# Nanobody substitutions against a Flavobacteriales monooxygenase

The target was an antibiotic biosynthesis monooxygenase from Flavobacteriales.

Target sequence: MITMQYTFAVPEGQKDAFEESWARVTEIYLHYSNSGGSRLWFEKSTGLYVALALWPSREAYDSREEHIPADNPELEKWGKAMTDTGYTLVEKRELIDRINLWK

Starting nanobody, numbered sequentially: EVQLQASGGGFVQPGGSLRLSCAASGYDLNRIAVGWFRQAPGKEREFVSAISRAKSNRTYYADSVKGRFTISRDNSKNTVYLQMNSLRAEDTATYYCAPTESFPFFGNESLYDYWGQGTQVTVSS

Backbone model:
Amino acid sequence: MITMQYTFAVPEGQKDAFEESWARVTEIYLHYSNSGGSRLWFEKSTGLYVALALWPSREAYDSREEHIPADNPELEKWGKAMTDTGYTLVEKRELIDRINLWK
Amino acid sequence: EVQLQASGGGFVQPGGSLRLSCAASGYDLNRIAVGWFRQAPGKEREFVSAISRAKSNRTYYADSVKGRFTISRDNSKNTVYLQMNSLRAEDTATYYCAPTESFPFFGNESLYDYWGQGTQVTVSS
């Protein structure tokens, strides 16, 4: 299992729009892929968002868009909404899961 | 790291056409998404078009180029193309292509980590 970590900077005043659009986009990916799930955090000390997305393998991650219909109006709508927030991807990391003690 | 090289720029008259190419040696472009951006002097870099990995077969366009530009992939040549038709003076810029494995929303410049040299497109009478 691997975990993809994303760190986002979001302009002040755009946080609600970012959270909503991120959620809607992520739901579409969860519906059409075999993702293990995703979660979004806000880090008070930095003012940045952190997302973790779980995948059973690198192959599953690489195929994440394969089954999304090519003409998907919801993905186009929410993807544009997310981009329009002006967010910046500050960091992306691929993590290999070792020990999982989450309840 | 994957670095992509844009080529095929040049001088063209308004209403003309030009095709840009984006290639990498030693790397399979079918496994990554590719975005095109442009930057005119004194302006910020702006999104033009993007194409997903070959299996997903998705294309995206900025509103300013929709209907005039077509992005495509030639798997046999390991190359992504940007066909630019009905060119206008406003299309004059340095054009860059860049790889990403991040989100499918290819209009966000921050999703693209590595920028090669651009190719100049000049549209003038």

All structures, and every judgment of stronger, weaker or unchanged binding, were computed rather than measured.

## The middle of CDR3

In round 1, carrying P104->V + S110->Y, the binder formed a weaker predicted interaction than the parent sequence. P104 had packed against target Y29, and S110 had hydrogen-bonded to the backbone of target L89. The variant could not be placed reliably, leaving the cause unresolved.

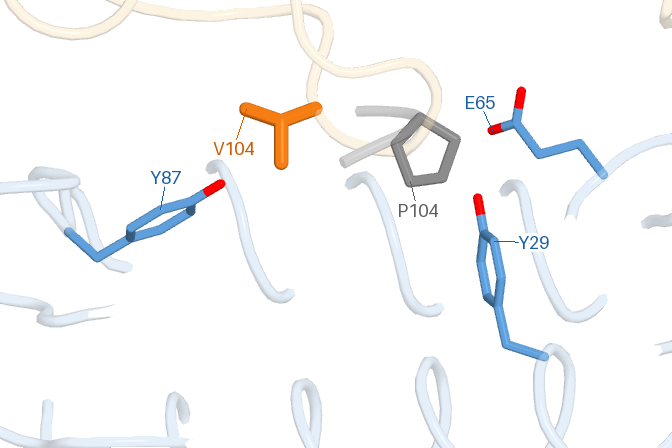
P104->V overlaid on the parent pose near target Y29, E65 and Y87, with the old side chain gray, the new one orange and target residues blue. In every panel, a dashed line is a polar contact in that particular model; the text goes by what most predictions agree on, which may be fewer bonds.

In round 2, variant F103->P + F105->W behaved computationally as a binder equivalent to the parent sequence. Neither phenylalanine had held a steady contact. P103 packed on target Y29 and W105 on L75 and G79, but binder R31 approached target R58, and repulsion may have offset the added packing. The pair was dropped.

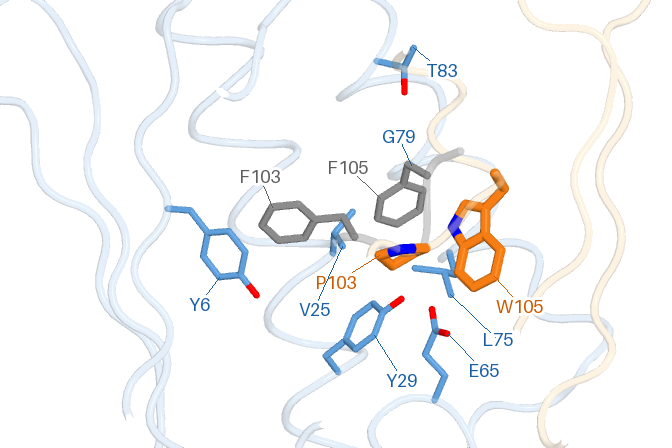
F103->P + F105->W near target Y29, L75 and G79.

In round 3, the P104->F form was predicted to perform on a par with the parent sequence and was not kept. The aromatic ring exchanged target Y29 for F8 and M82, while binder K55 gained a salt bridge with target E66. Proline thus appeared dispensable.

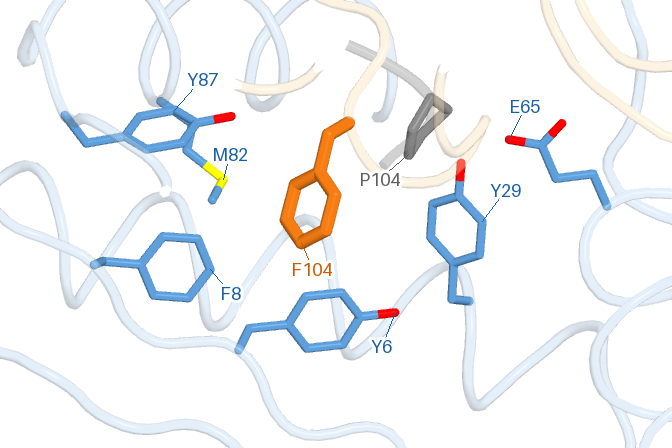
P104->F near target F8, Y29 and M82.

## CDR2 and target residues 62–75

In round 4, variant R53->M + F105->L was predicted to be affinity-preserving and was not kept. R53 had packed on target D62 and hydrogen-bonded to its backbone, but lay near the like-charged target R64. M53 packed on R64 instead, plausibly trading a hydrogen bond for less repulsion. Position 105 still lacked a stable partner.

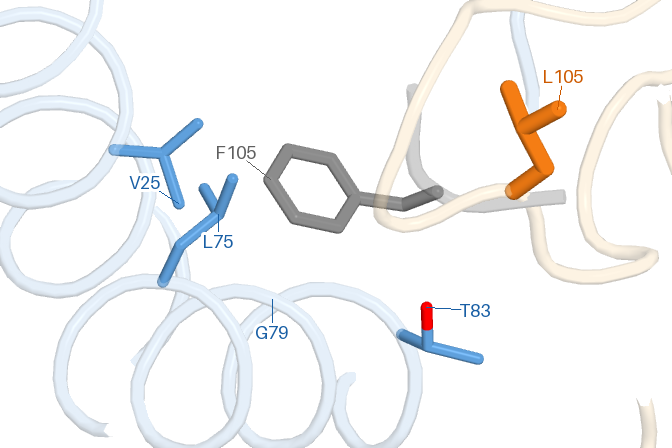
F105->L near target V25, L75, G79 and T83.

In round 5, R58->Q + F105->G brought a gain in predicted affinity and became the parent sequence. Binder R58 had packed on target I68 and hydrogen-bonded to the backbone of I68 and P69. Q58 bonded to the backbone of P69, D71 and N72 and packed on L75, consistent with an amide's ability to both donate and accept hydrogen bonds. Binder N57 and T59 gained backbone bonds with target D71, and N57 packed on A70. G105 made no lasting contact, although an indirect contribution remained possible.

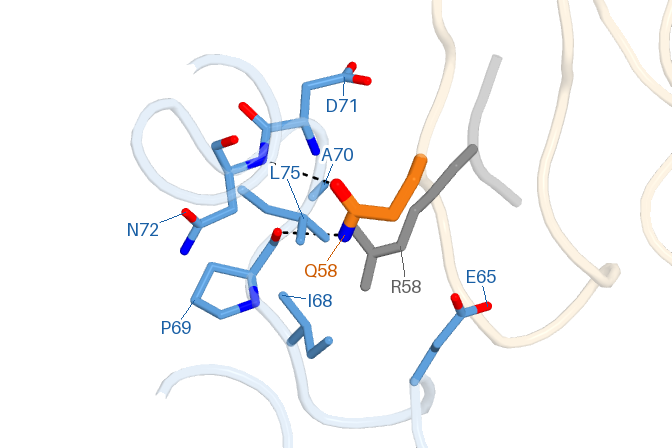
R58->Q beside target P69, D71, N72 and L75.

## CDR3 and target residues 83–89

In round 6, carrying F103->L + S110->F, the binder formed a far weaker predicted interaction than the parent sequence. In that parent, F103 packed on target V25 and Y29, while S110 packed on T88 and bonded to the L89 backbone. As with the earlier aromatic residue at 110, no reliable binding arrangement emerged, suggesting a site poorly suited to a ring.

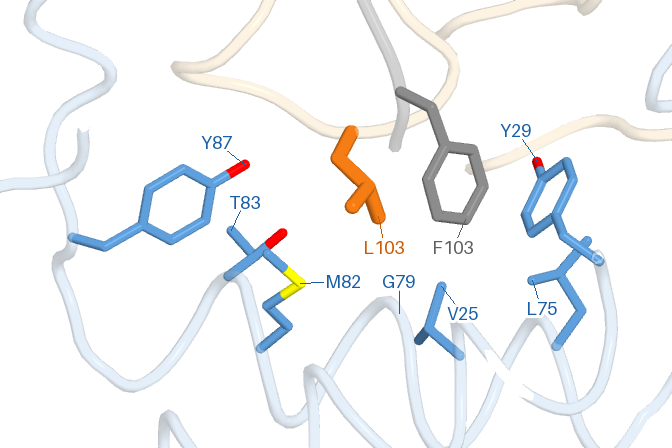
F103->L overlaid on the parent pose near target V25 and Y29.

In round 7, variant F103->L + N108->I + L111->E behaved computationally as an improved binder and became the parent sequence. L103 left target V25 and Y29 and only grazed E65. N108 had packed on target Y87 and bonded to its backbone, whereas the hydrophobic I108 covered T83, G86 and Y87. E111 kept leucine's packing on target L89 and added packing and a hydrogen bond with Y87. Binder Y60 also reached target E76, and the F106 backbone bonded to T83. No substitution could be credited alone, but the tolerance of L103 pointed toward S110->F as the liability in round 6.

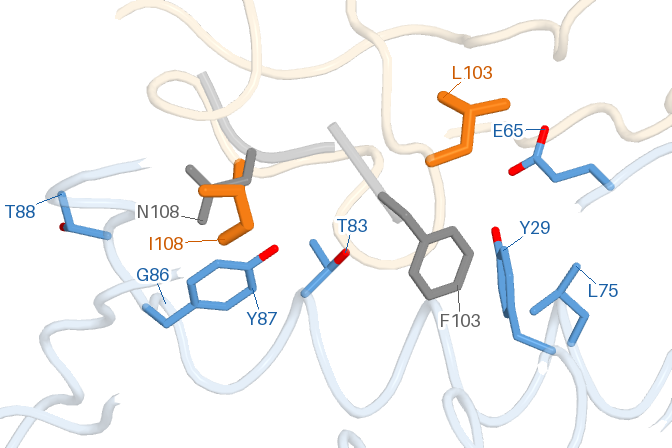
F103->L + N108->I near target Y29, E65, T83, G86 and Y87.

## Position 59 and target D71

In round 8, the T59->S + G105->S form was predicted to perform far worse than the parent sequence. T59 had hydrogen-bonded to target D71 through both backbone and side chain, whereas S59 scarcely reached it. S105 replaced glycine's marginal contacts with packing on target M82 and Y87 and a hydrogen bond to Y87, but binder S110 stopped packing on L89. The new contacts apparently did not compensate for the losses.

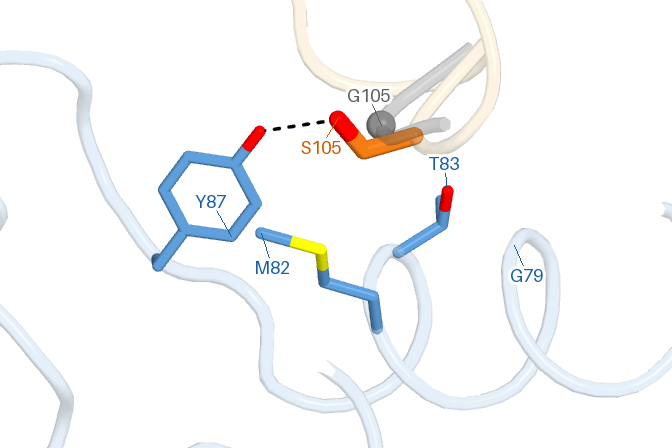
G105->S near target M82, T83 and Y87.

In round 9, variant T59->R was predicted to be affinity-enhancing and became the parent sequence. Arginine retained the backbone hydrogen bond to target D71 and replaced threonine's side-chain bond with a salt bridge. Because the substitution was made alone, it supported pairing a positive charge with this aspartate.

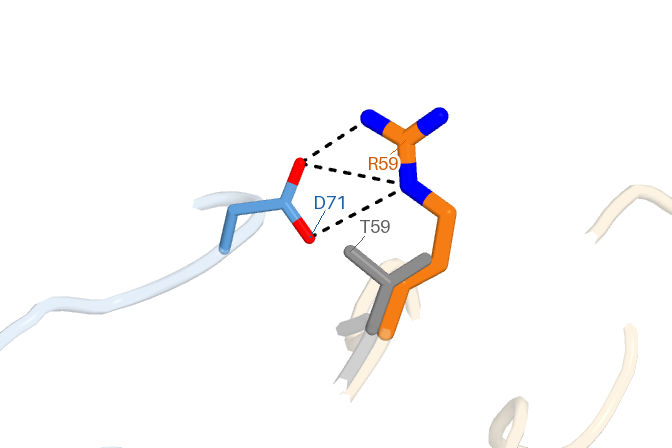
T59->R beside target D71.

## CDR3 against the target's helices and strands

In round 10, P104->D + F106->L caused a large loss of predicted affinity. P104 had packed on target V25 and Y29, which D104 only brushed, and a carboxylate probably suited this largely nonpolar surface poorly. F106 had packed on target G79 and K80 and bonded to T83 through its backbone, whereas L106 retained only marginal contact with T83. Binder G107 also lost its bond to T83, and K55 its packing on E66.

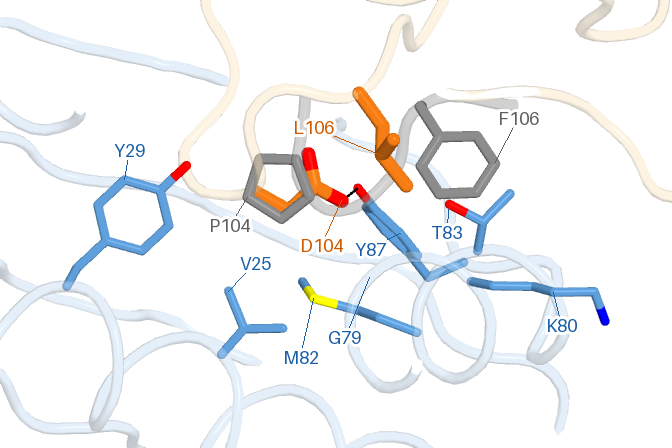
P104->D + F106->L near target V25, Y29, G79, K80 and T83.

In round 11, carrying I108->M + S110->N, the binder formed a much weaker predicted interaction than the parent sequence. The flexible M108 kept none of isoleucine's packing on target T83, G86 and Y87. N110 lost serine's backbone bond to L89 and packing on T88 and L89. Binder E101 lost a salt bridge with target R58, and P104 left V25 and Y29. New CDR2 hydrogen bonds apparently could not offset this loosening of CDR3.

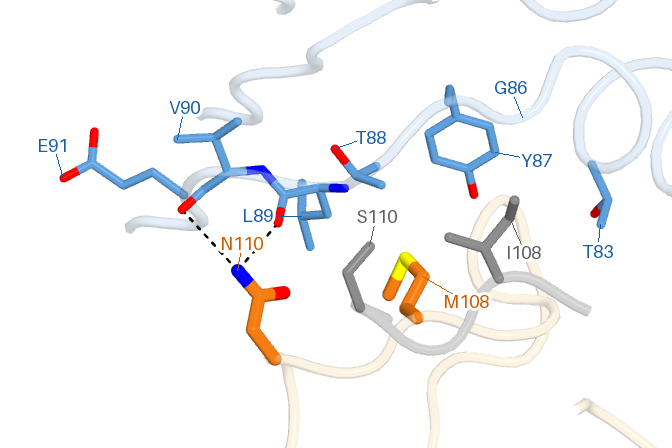
I108->M + S110->N along target T83, G86, Y87, T88 and L89.

In round 12, variant A33->G + P104->S behaved computationally as an improved binder and became the parent sequence. Position 33, in CDR1, had no steady target contact before or after. S104 packed on target M82 instead of V25 and Y29. The contacts did not explain the gain, particularly as F104 had also reached M82 without benefit.

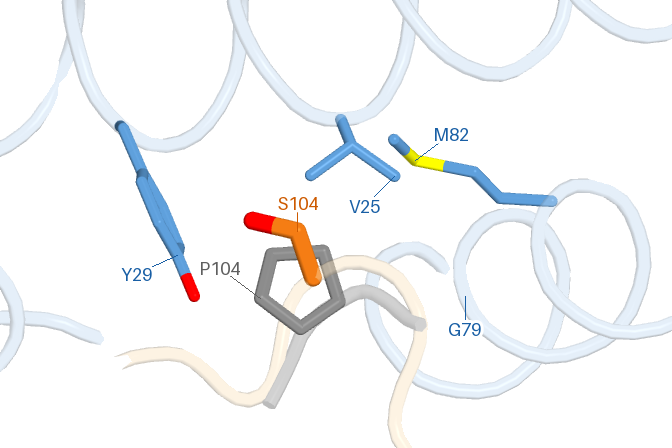
P104->S near target V25, Y29 and M82.

## The start of CDR3 and the neighboring loops

In round 13, the E101->K form was predicted to perform far worse than the parent sequence, and its position on the target was uncertain. E101 had formed salt bridges with target R58 and K92 and a backbone hydrogen bond to R64. Reversing its charge presumably turned attraction into repulsion.

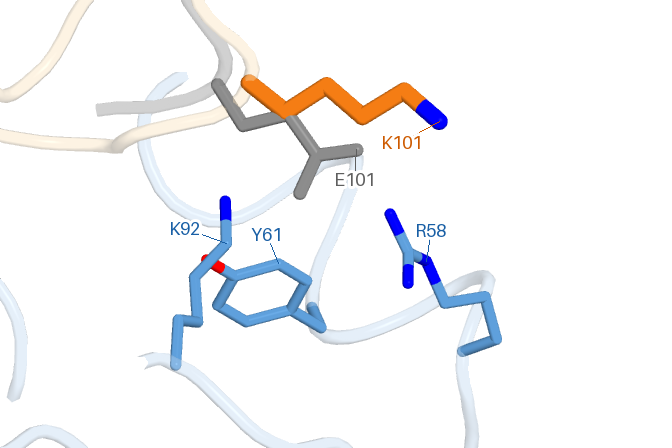
E101->K overlaid on the parent pose near target R58, Y61 and K92.

In round 14, variant N57->D + S104->T was predicted to be strongly affinity-lowering. D57 lost asparagine's packing on target A70 and backbone pairing with D71, and binder Q58 lost its bonds to P69, D71 and N72. T104 shifted from target M82 to V25, while binder R53 and L103 gained contacts with E65. Repulsion between binder D57 and target D71 was a plausible cause, although T104 may have contributed.

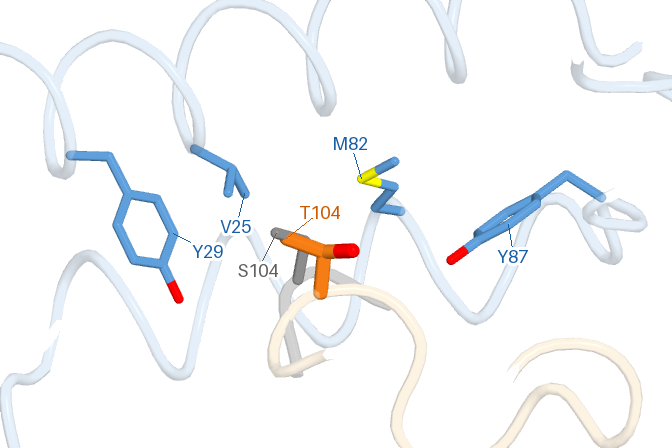
S104->T near target V25, Y29 and M82.

In round 15, R31->H + S52->N + I108->Y caused a large loss of predicted affinity, with no dependable model of the complex. R31 had lacked a steady contact and S52 had only skimmed target E65, whereas I108 had packed on T83, G86 and Y87. The bulky tyrosine was therefore the likeliest culprit, but it was not tested alone.

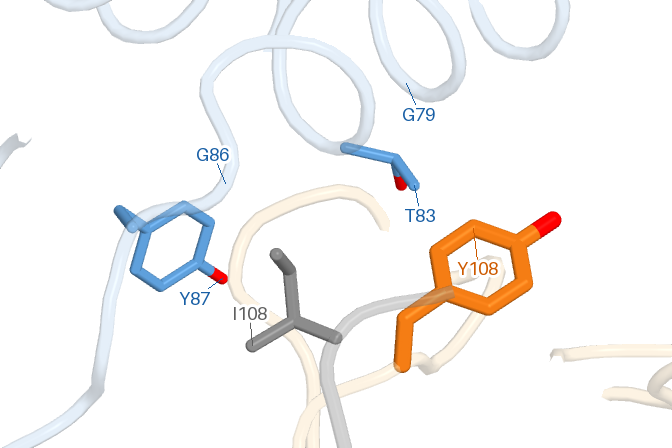
I108->Y overlaid on the parent pose near target T83, G86 and Y87.

In round 16, carrying S102->T, the binder formed a far weaker predicted interaction than the parent sequence. S102 had only lightly touched target R64, and T102 held no steady contact. Binder E101 lost its salt bridge with target R58, S104 left M82, and F106 left G79. New contacts with target E65, K80 and Y29 did not compensate, suggesting that the added methyl group had unsettled the loop.

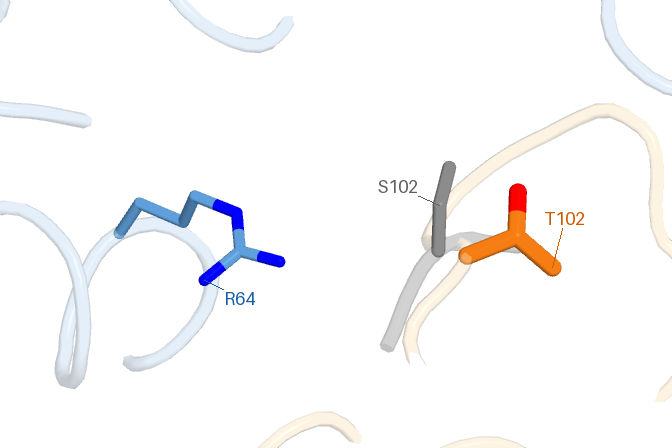
S102->T near target R64.

## The final interface

The best design arose in round 12 and carried A33->G + R58->Q + T59->R + F103->L + P104->S + F105->G + N108->I + L111->E. Its predicted binding was far better than that of the starting nanobody, and its interface was modelled with confidence.

Final sequence: EVQLQASGGGFVQPGGSLRLSCAASGYDLNRIGVGWFRQAPGKEREFVSAISRAKSNQRYYADSVKGRFTISRDNSKNTVYLQMNSLRAEDTATYYCAPTESLSGFGIESEYDYWGQGTQVTVSS

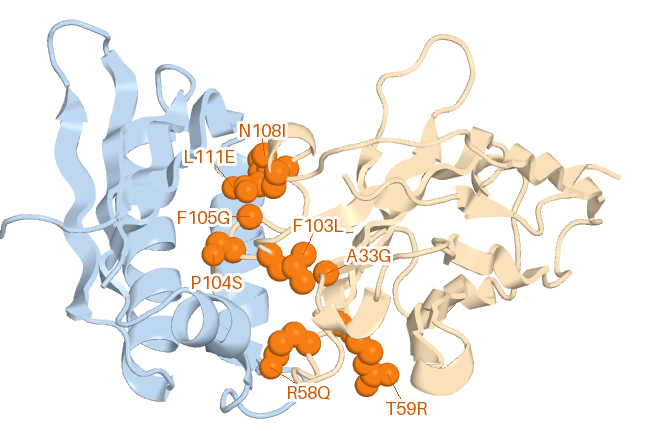
The final complex, with the target pale blue, the binder pale orange and side chains that differ from the start as orange spheres.

In CDR2, the predictions favored neutral amides at binder positions 57 and 58, lying along the backbone of target residues 69–72, and arginine at 59 to pair with D71. Framework residues Y60 and K66 supported this patch through target E76.

In CDR3, they favored an acidic residue at 101 facing target R58 and K92, phenylalanine at 106 over G79 and K80, and a branched hydrophobe at 108 against T83, G86 and Y87. Serine at 110 and glutamate at 111 completed the contact with target residues 87–89. The preferred loop also had small residues at 102, 104 and 105, although 104 and 105 tolerated larger ones in earlier parents.

The predictions argued most directly against a positive charge at 101 and threonine at 102. On the weaker evidence of combined substitutions, they also disfavored aspartate at 57 or 104, leucine at 106, methionine or tyrosine at 108, and side chains larger than serine at 110.